# Designing a minibinder against ribosomal protein bL9

The surface covered by the binder combines an aromatic and aliphatic patch, several arginines, and exposed loops with both polar and nonpolar side chains. It belongs to the large ribosomal subunit protein bL9 from Phycisphaerales. The binder is a helical protein of 92 residues. Nothing here is a binding measurement: structures and outcomes alike come from computational prediction.

Target sequence: MPKTLQLLLTENVENLGIVGDVVKVRSGFARNYLLPRELATEPSEEKVQALAARRADAERQLVELRKQREGMISKLDNYELTLQRACNDQGLLYGSVTQHDIALALRAAGFDVRDRDVRLGQTIKRIDSYEITVKPESDLEASIKLWVVADRKLESVDDREEMEFDAEGELVENQPEPAAEAEAEAKPTEA

Starting binder sequence: DFMFLLEIMEEHPEELRDFLEEVKDLDIDDFRDSEYIRYIFKEMLKIALKFEDIEFSKDEMKDIYFYLREKENAEFFYYYILDIVEEEEEDE

Predicted starting complex, target first:
Amino acid sequence: MPKTLQLLLTENVENLGIVGDVVKVRSGFARNYLLPRELATEPSEEKVQALAARRADAERQLVELRKQREGMISKLDNYELTLQRACNDQGLLYGSVTQHDIALALRAAGFDVRDRDVRLGQTIKRIDSYEITVKPESDLEASIKLWVVADRKLESVDDREEMEFDAEGELVENQPEPAAEAEAEAKPTEA
Amino acid sequence: DFMFLLEIMEEHPEELRDFLEEVKDLDIDDFRDSEYIRYIFKEMLKIALKFEDIEFSKDEMKDIYFYLREKENAEFFYYYILDIVEEEEEDE
């Protein structure tokens, strides 16, 4: 059997507990991670009592946070978010839209989401519409509609490329003509 | 789900160590690289399937992946698996 010991948490540790909890942990993990970071200490009745007020406050904060997230998720579902980005005449972004960008925009709209809550597996590099999952808790999620639009009108194409899927769930790729096929006479000018 | 995967690894420390020996010089700085973390995580999923016949759902895998993208969580993960690999010495 692995050697374990009991420690008193002095801070909240995700996956282990909150401040004031006495947890049973592997001794090597305690020695190499918890104790050097001052996240836990040897338990005693005195220390448990000293942390009791912090524990009660942490519990209240968790309940309040959960309530806020439940209310937020109900308002966030089917929310439509629009981001304007610079792109080339084929709709390819010069940069990208990241998890952070989406989270920042959602916070600006009044939704208290963390970057981690935005489930974006790959950065977004094209003008299109996207369905983005926001998941602040394992049992709380919402789906938002993200519109990535050009910050100026594109000269060469009047339509936006959208991600489309066939009946099998595979991405259907729209294949616009390359600028080279439209000849060197293509004129990337706003006038 | 993340802790459940770690509990499974605790039952198979030799398999985890055999994999990690191929990596050689397991280093905390490597765990700051999201692609390296994803590689380790996928190997642990293979161990769980092979030896416990346990598959993680697509949502569970995504939850763990997004959890591990944060630096503090990656450090938690690193030290936890390091201890699992070293546990064999105390069991002997």
């Amino acid at each position: 059997m692995p050697k374990t010991l009991q420690l008193l948490l002095t801070e909240n540790v995700e996956n282990l507990g909150i401040v004031g909890d006495v947890v049973k942990v592997r001794s090597g993990f305690a020695r190499n991670y918890l104790l050097p970071r001052e996240l836990a200490t040897e338990p005693s009745e005195e220390k448990v009592q000293a942390l009791a007020a912090r524990r009660a406050d942490a519990e209240r904060q968790l309940v309040e946070l959960r309530k806020q997230r439940e209310g937020m998720i109900s308002k966030l579902d089917n929310y439509e978010l629009t981001l304007q980005r610079a792109c080339n005449d084929q709709g390819l972004l010069y940069g990208s839209v990241t998890q952070h960008d989406i989270a920042l925009a959602l916070r600006a709209a009044g939704f208290d989401v963390r970057d981690r809550d935005v489930r974006l597996g790959q950065t977004i590099k094209r003008i299109d519409s996207y369905e983005i999952t926001v998941k602040p808790e394992s049992d709380l999620e919402a789906s938002i509609k993200l519109w990535v639009v050009a910050d100026r009108k594109l000269e060469s194409v009047d339509d936006r490329e959208e991600m489309e899927f066939d009946a099998e769930g595979e991405l259907v790729e729209n294949q616009p003509e390359p600028a080279a096929e439209a000849e060197a006479e293509a004129k990337p000018t706003e006038a | 789900d993340f802790m459940f995967l770690l509990e499974i690894m605790e039952e198979h420390p030799e398999e985890l160590r055999d994999f990690l020996e191929e990596v050689k010089d397991l280093d905390i700085d490597d765990f700051r690289d999201s692609e390296y973390i994803r590689y380790i995580f996928k190997e642990m999923l293979k161990i769980a399937l092979k030896f416990e016949d346990i598959e993680f759902s697509k949502d569970e895998m995504k939850d763990i992946y997004f959890y591990l993208r944060e630096k503090e969580n990656a450090e938690f993960f690193y030290y936890y698996i390091l201890d699992i690999v070293e546990e064999e010495e105390e069991d002997e």

Each trial makes one or more substitutions in the binder and is compared with the reference, the best design up to that point.

## Helices 5 and 6 and the loop between them

Trial 1 combines F66E and E75L. In helix 5, F66 lies against target R119 and L120, while E75 in helix 6 forms a salt bridge with target R37. The pair is predicted to destabilize the complex greatly, and no reliable bound arrangement emerges. Losing either the aromatic contact or the charge pair could be responsible.

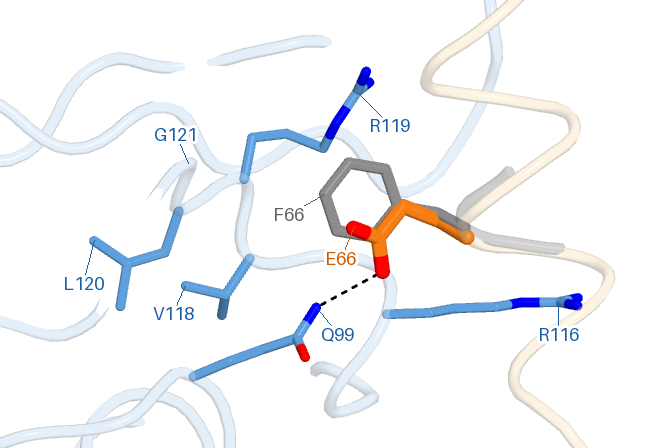
F66E beside target Q99, R116 and V118 to G121, with the old side chain gray, the new one orange and the target's residues blue. In every panel, a dashed line is a polar contact in that particular model; the discussion ignores those that don't recur across predictions.

Trial 2 makes E70K in the binder's connecting loop, where the glutamate touches target R116 and forms a salt bridge with it. Predicted affinity falls sharply, and the binder's placement becomes uncertain. The likely cause is charge reversal, which turns attraction to the arginine into repulsion.

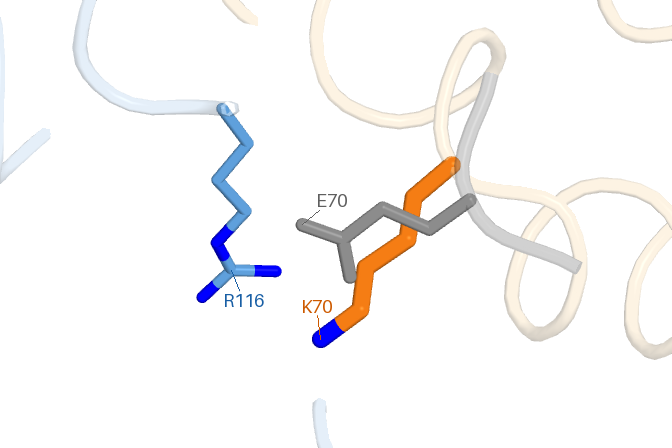
E70K shown with target R116.

Trial 3 pairs E10D with F66N. E10, in helix 1, rests against target R26 in a salt bridge, and F66 covers target R119 and L120. This variant is predicted to bind far more weakly, with no dependable model of the complex. Aspartate keeps the charge, whereas asparagine gives up a broad nonpolar face, so F66N is the likelier cause, though it is not isolated here.

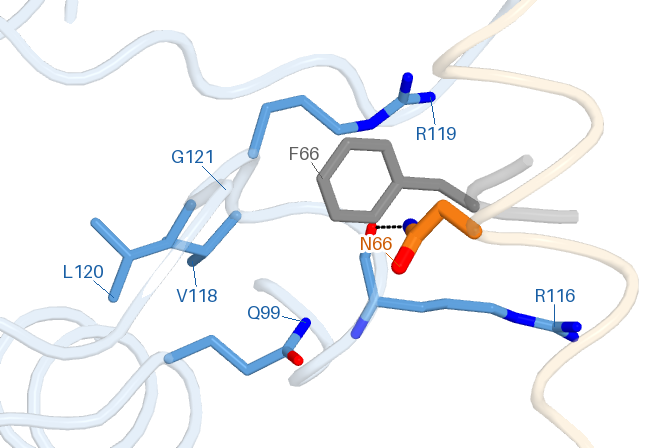
F66N near target Q99, R116 and V118 to G121.

In trial 4, F76G replaces a helix 6 ring that nestles among target V13, L16, F29 and Y33. The substitution is predicted to weaken binding severely, and the binder finds no convincing position. Glycine probably leaves this hydrophobic patch unfilled, and its flexibility may also loosen the helix.

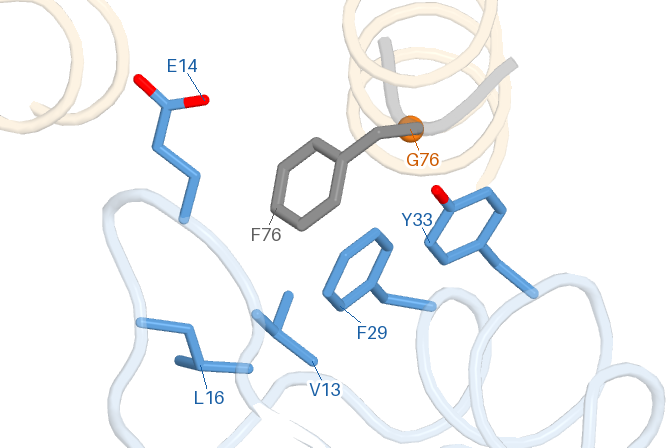
F76G among target V13, E14, L16, F29 and Y33.

Trial 5 tests F66L and Y80F. F66 contacts target R119 and L120, and Y80 in helix 6 meets target R26 and F29. Predicted affinity drops steeply, leaving no trustworthy interface to inspect. Both substitutions are conservative, yet leucine lacks a flat ring and phenylalanine lacks a hydroxyl, and either difference might matter.

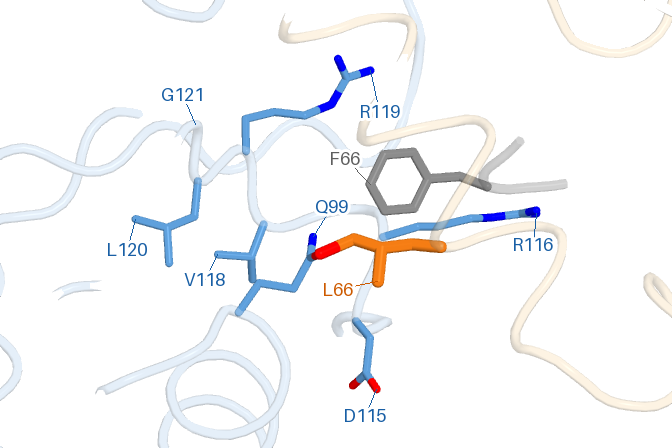
F66L with target Q99, D115, R116 and V118 to G121.

## Helix 6 near the target's N-terminal region

Trial 6 makes D83A. The aspartate sits against target R26, G28 and F29, with a salt bridge to R26 and a hydrogen bond to the G28 backbone. The substitution is predicted to stabilize the complex, and it enters the reference.

Alanine touches the same target residues without the polar bonds. Binder Y80 loses contact with target R26, but binder I84 gains it, Y67 settles against target N15, and E86 pairs with target R31. A small nonpolar group may fit this close approach better than a carboxylate, which is costly to strip of water.

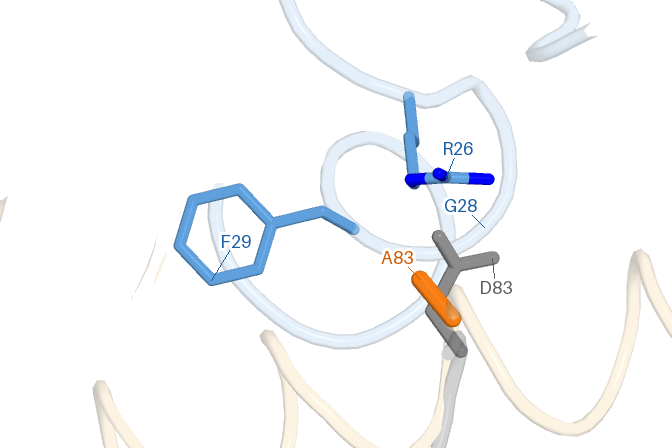
D83A against target R26, G28 and F29.

Trial 7 tries E87Q one helical turn further on. In the reference, E87 touches target P2 and K3, hydrogen bonds to the K3 backbone and forms a salt bridge with target R26. Predicted affinity is essentially unchanged. Glutamine keeps no persistent contact, and binder E90 loses its salt bridge to target K3, suggesting that these peripheral interactions contribute little.

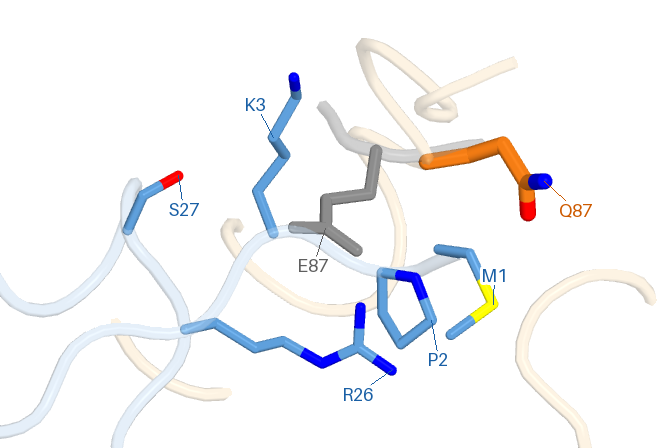
E87Q near target M1, P2, K3, R26 and S27.

Trial 8 uses E87Y, exchanging the same contacts with target P2, K3 and R26 for an aromatic side chain. The variant is predicted to bind about as tightly as the reference. Tyrosine leans on target P2 alone, and the site is probably open enough to accommodate a ring without rewarding it.

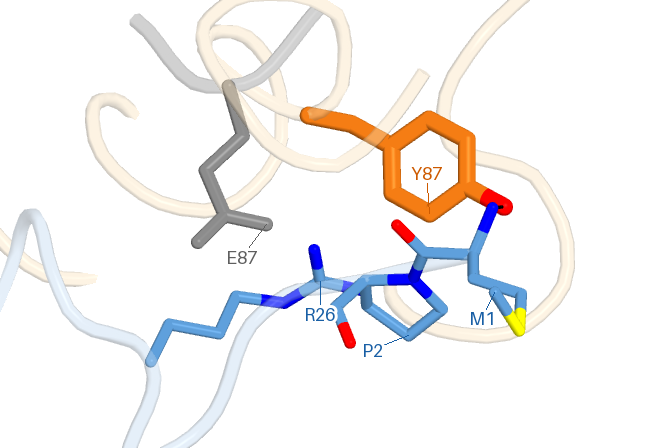
E87Y with target M1, P2 and R26, the old binder superimposed on the new pose.

In trial 9, A83L enlarges the side chain facing target R26, G28 and F29. This is predicted to destabilize the complex severely, and no credible docking remains. Since alanine outperforms both aspartate and leucine, space appears to be limiting, and hydrophobicity alone is not enough.

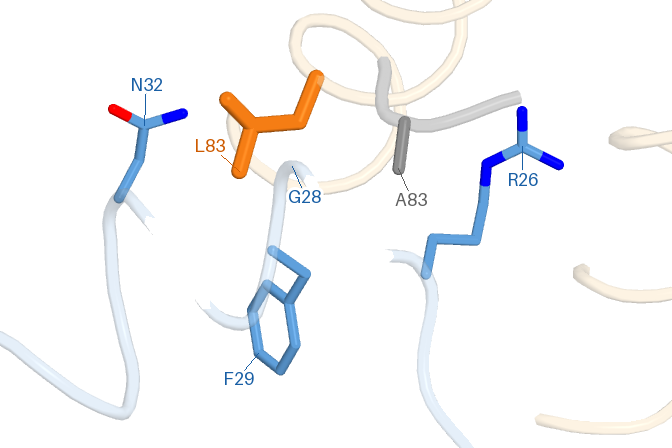
A83L beside target R26, G28, F29 and N32.

## Helix 5 and the far end of helix 6

Trial 10 makes D63A in helix 5, where the aspartate forms salt bridges with target R119 and K135. The binder is predicted to bind much more weakly. It shifts on the target, and alanine only grazes target Q99. Binder F66 loses target R119, Y67 loses its packing against target N15, and R69 loses its hydrogen bond to the target L120 backbone. The aspartate therefore seems to hold this whole helix in register.

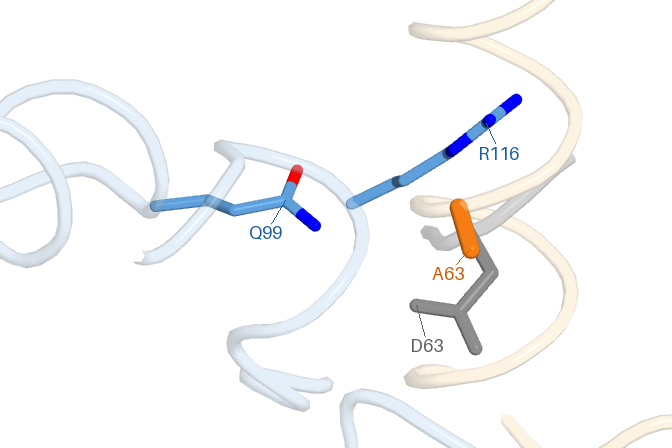
D63A with target Q99 and R116, the old binder overlaid on the new pose.

Trial 11 introduces E87V at the glutamate that reaches target P2, K3 and R26. Predicted affinity stays about level. Valine makes no lasting contact, and binder I84 slips away from target R26. With amide, aromatic and branched replacements all tolerated, position 87 appears to matter little.

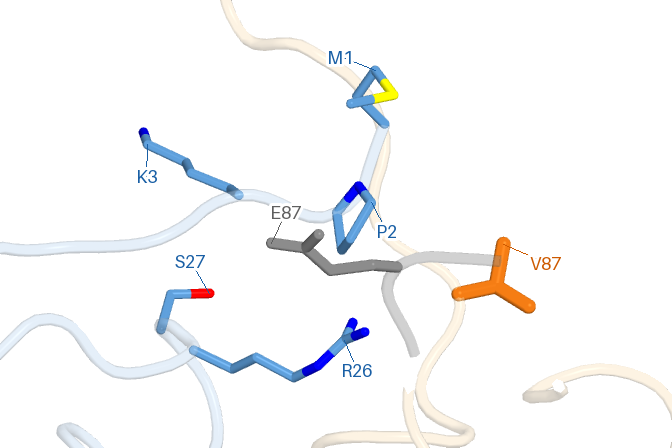
E87V near target M1, P2, K3, R26 and S27.

Trial 12 applies F66E alone, at a ring that now lies along target R119, L120 and G121. The substitution is predicted to weaken binding. Glutamate merely brushes target Q99, R116 and R119, and binder R69 loses its hydrogen bond to the target L120 backbone. Even beside arginines, a negative charge apparently cannot replace the ring's packing, which fits the earlier trials that changed F66.

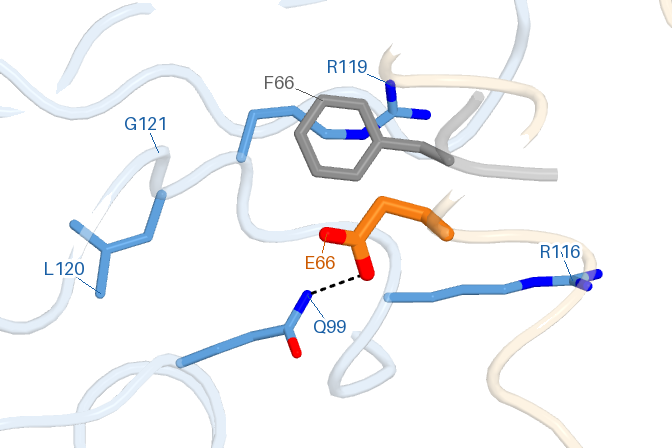
F66E with target Q99, R116, R119, L120 and G121.

## Around target E14, N15 and R26

Trial 13 combines N73R and I84Q, both in helix 6. N73 makes only glancing contact with target E14 and R116, while I84 rests on target R26. Predicted affinity falls a long way.

R73 forms a salt bridge with target E14 but also brings its positive charge close to target R116. Q84 still touches target R26, binder E87 gains packing there, and binder E90 loses its bridge to target K3. Repulsion at position 73 is a plausible cause, but the loss of isoleucine may contribute.

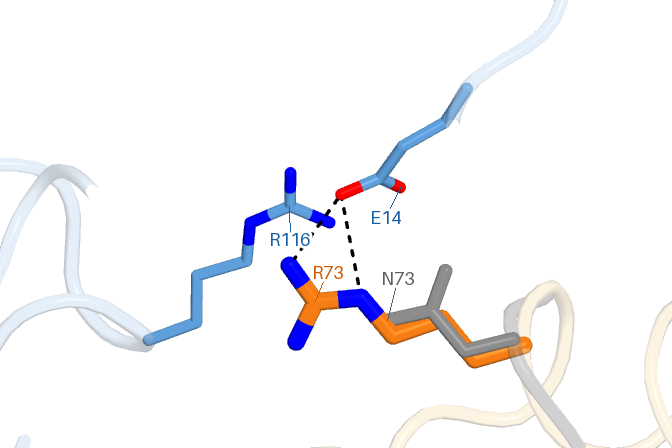
N73R with target E14 and R116.

Trial 14 joins E10D with Y67M. In the reference, E10 scarcely reaches target R26, and Y67 in helix 5 lies against target N15 and hydrogen bonds to it. Together they are predicted to strengthen binding, and both are carried forward.

D10 makes a salt bridge and a backbone hydrogen bond with target R26, while M67 only skims target N15. Binder N73 gains a hydrogen bond to N15, and binder E90 loses its bridge to target K3. The shorter acid may meet the arginine better, or removing tyrosine may free N15 for a new partner. Neither substitution can be credited alone.

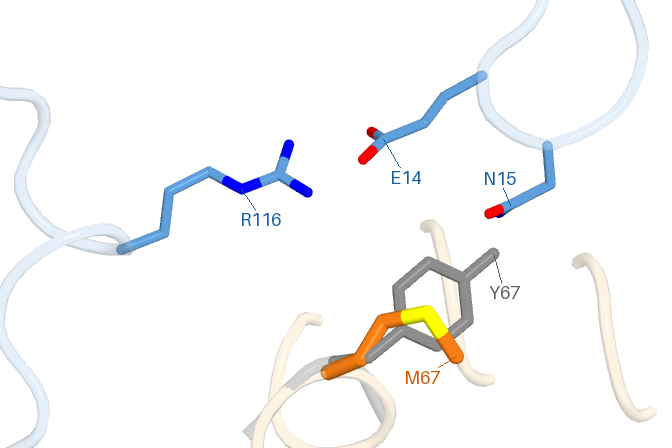
Y67M with target E14, N15 and R116.

Trial 15 makes I84L, changing the branching of a side chain that rests on target R26. It is predicted to leave binding much as it is, so isoleucine stays. Leucine keeps that contact and probably offers an equivalent nonpolar surface. Elsewhere, binder M67 closes on target N15, and binder E70 pairs with target R116 while nearing the like charge of target E14.

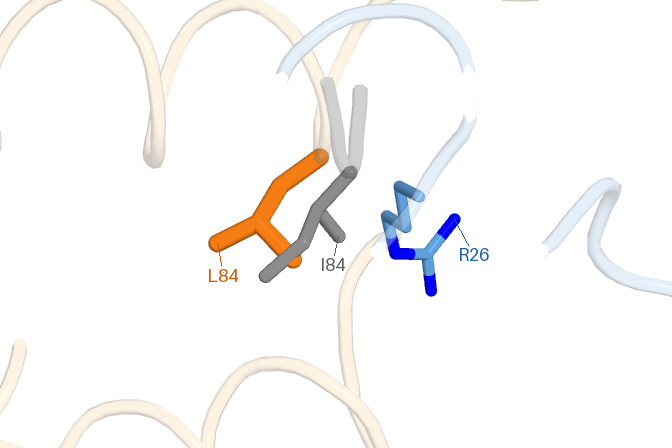
I84L against target R26.

Trial 16 combines D10H and F76G. D10 holds target R26 through a salt bridge and a backbone hydrogen bond, and F76 contacts target V13, N15, L16, F29 and Y33. The pair is predicted to destabilize the complex greatly, and the binding mode is unresolved. F76G was very damaging by itself in trial 4, so little can be inferred about histidine.

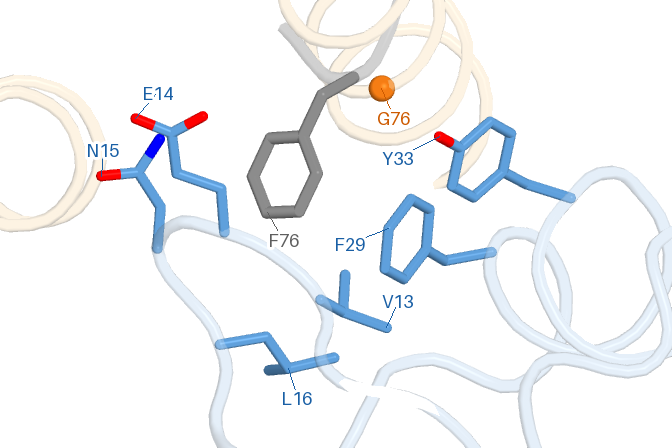
F76G among target V13, E14, N15, L16, F29 and Y33.

Trial 17 tests D10W and E75Q, replacing the acids that pair with target R26 and R37, respectively. This design is predicted to bind far more weakly. Tryptophan lies against R26 and glutamine hydrogen bonds to R37, but both salt bridges are gone. Neutral contacts seem poor replacements for these charge pairs, although the cost cannot be divided between the sites.

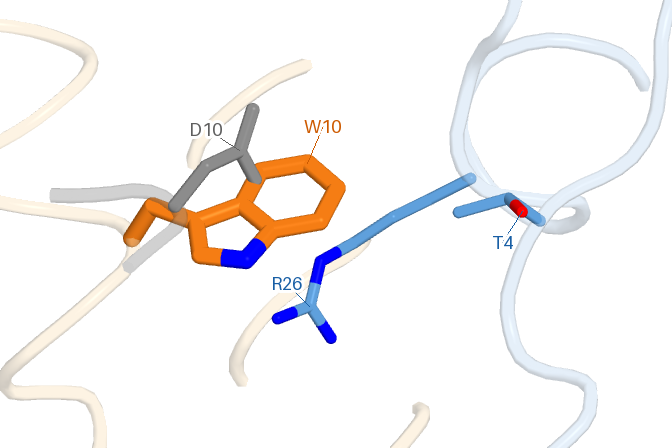
D10W with target T4 and R26.

Trial 18 makes N73Q, lengthening an amide that hydrogen bonds to target N15. Predicted affinity rises, and the variant becomes the reference.

Glutamine hydrogen bonds to both target E14 and N15 and also lies against E14. Binder M67 now touches target R116, and binder E70 forms a salt bridge with it, despite approaching target E14. The extra methylene probably provides useful reach without the positive charge that arginine brings.

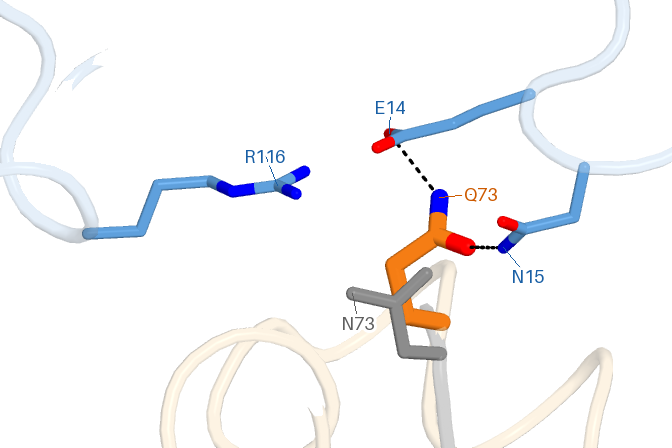
N73Q with target E14, N15 and R116.

## What this target wants from a binder

The best design overall carries E10D, Y67M, N73Q and D83A. It is predicted to bind far more tightly than the starting binder, with a confidently modelled interface.

Final binder sequence: DFMFLLEIMDEHPEELRDFLEEVKDLDIDDFRDSEYIRYIFKEMLKIALKFEDIEFSKDEMKDIYFMLREKEQAEFFYYYILAIVEEEEEDE

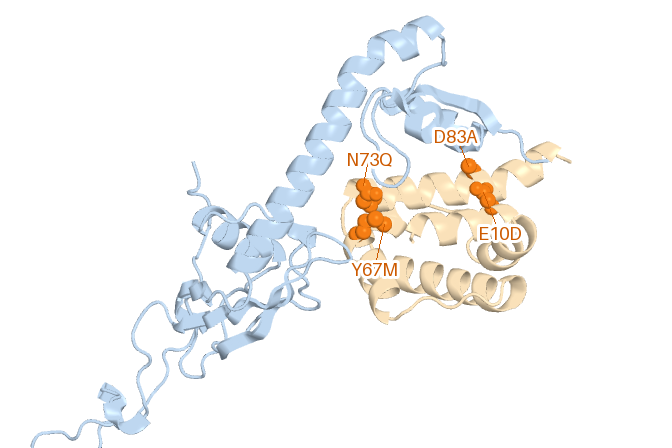
The final complex, with the target pale blue, the binder pale orange and side chains that differ from the start as orange spheres.

The predictions favor aromatic packing at two binder positions: F76 in the patch formed by target V13, L16, F29 and Y33, and F66 against target R119 and L120. They also favor acids opposite the target's basic residues, most clearly D63 at R119 and K135, and E70 at R116. Support for binder D10 at target R26, E75 at target R37, and methionine at position 67 comes only from combined substitutions.

Binder position 83 does best with a small side chain against target G28 and F29, and position 73 with a long neutral amide that reaches target E14 and N15. Position 84 accepts isoleucine or leucine, and position 87 tolerates varied chemistry. The predictions argue against bulk at 83, removing the rings at 66 or 76, neutralizing D63, and placing positive charge beside target R116.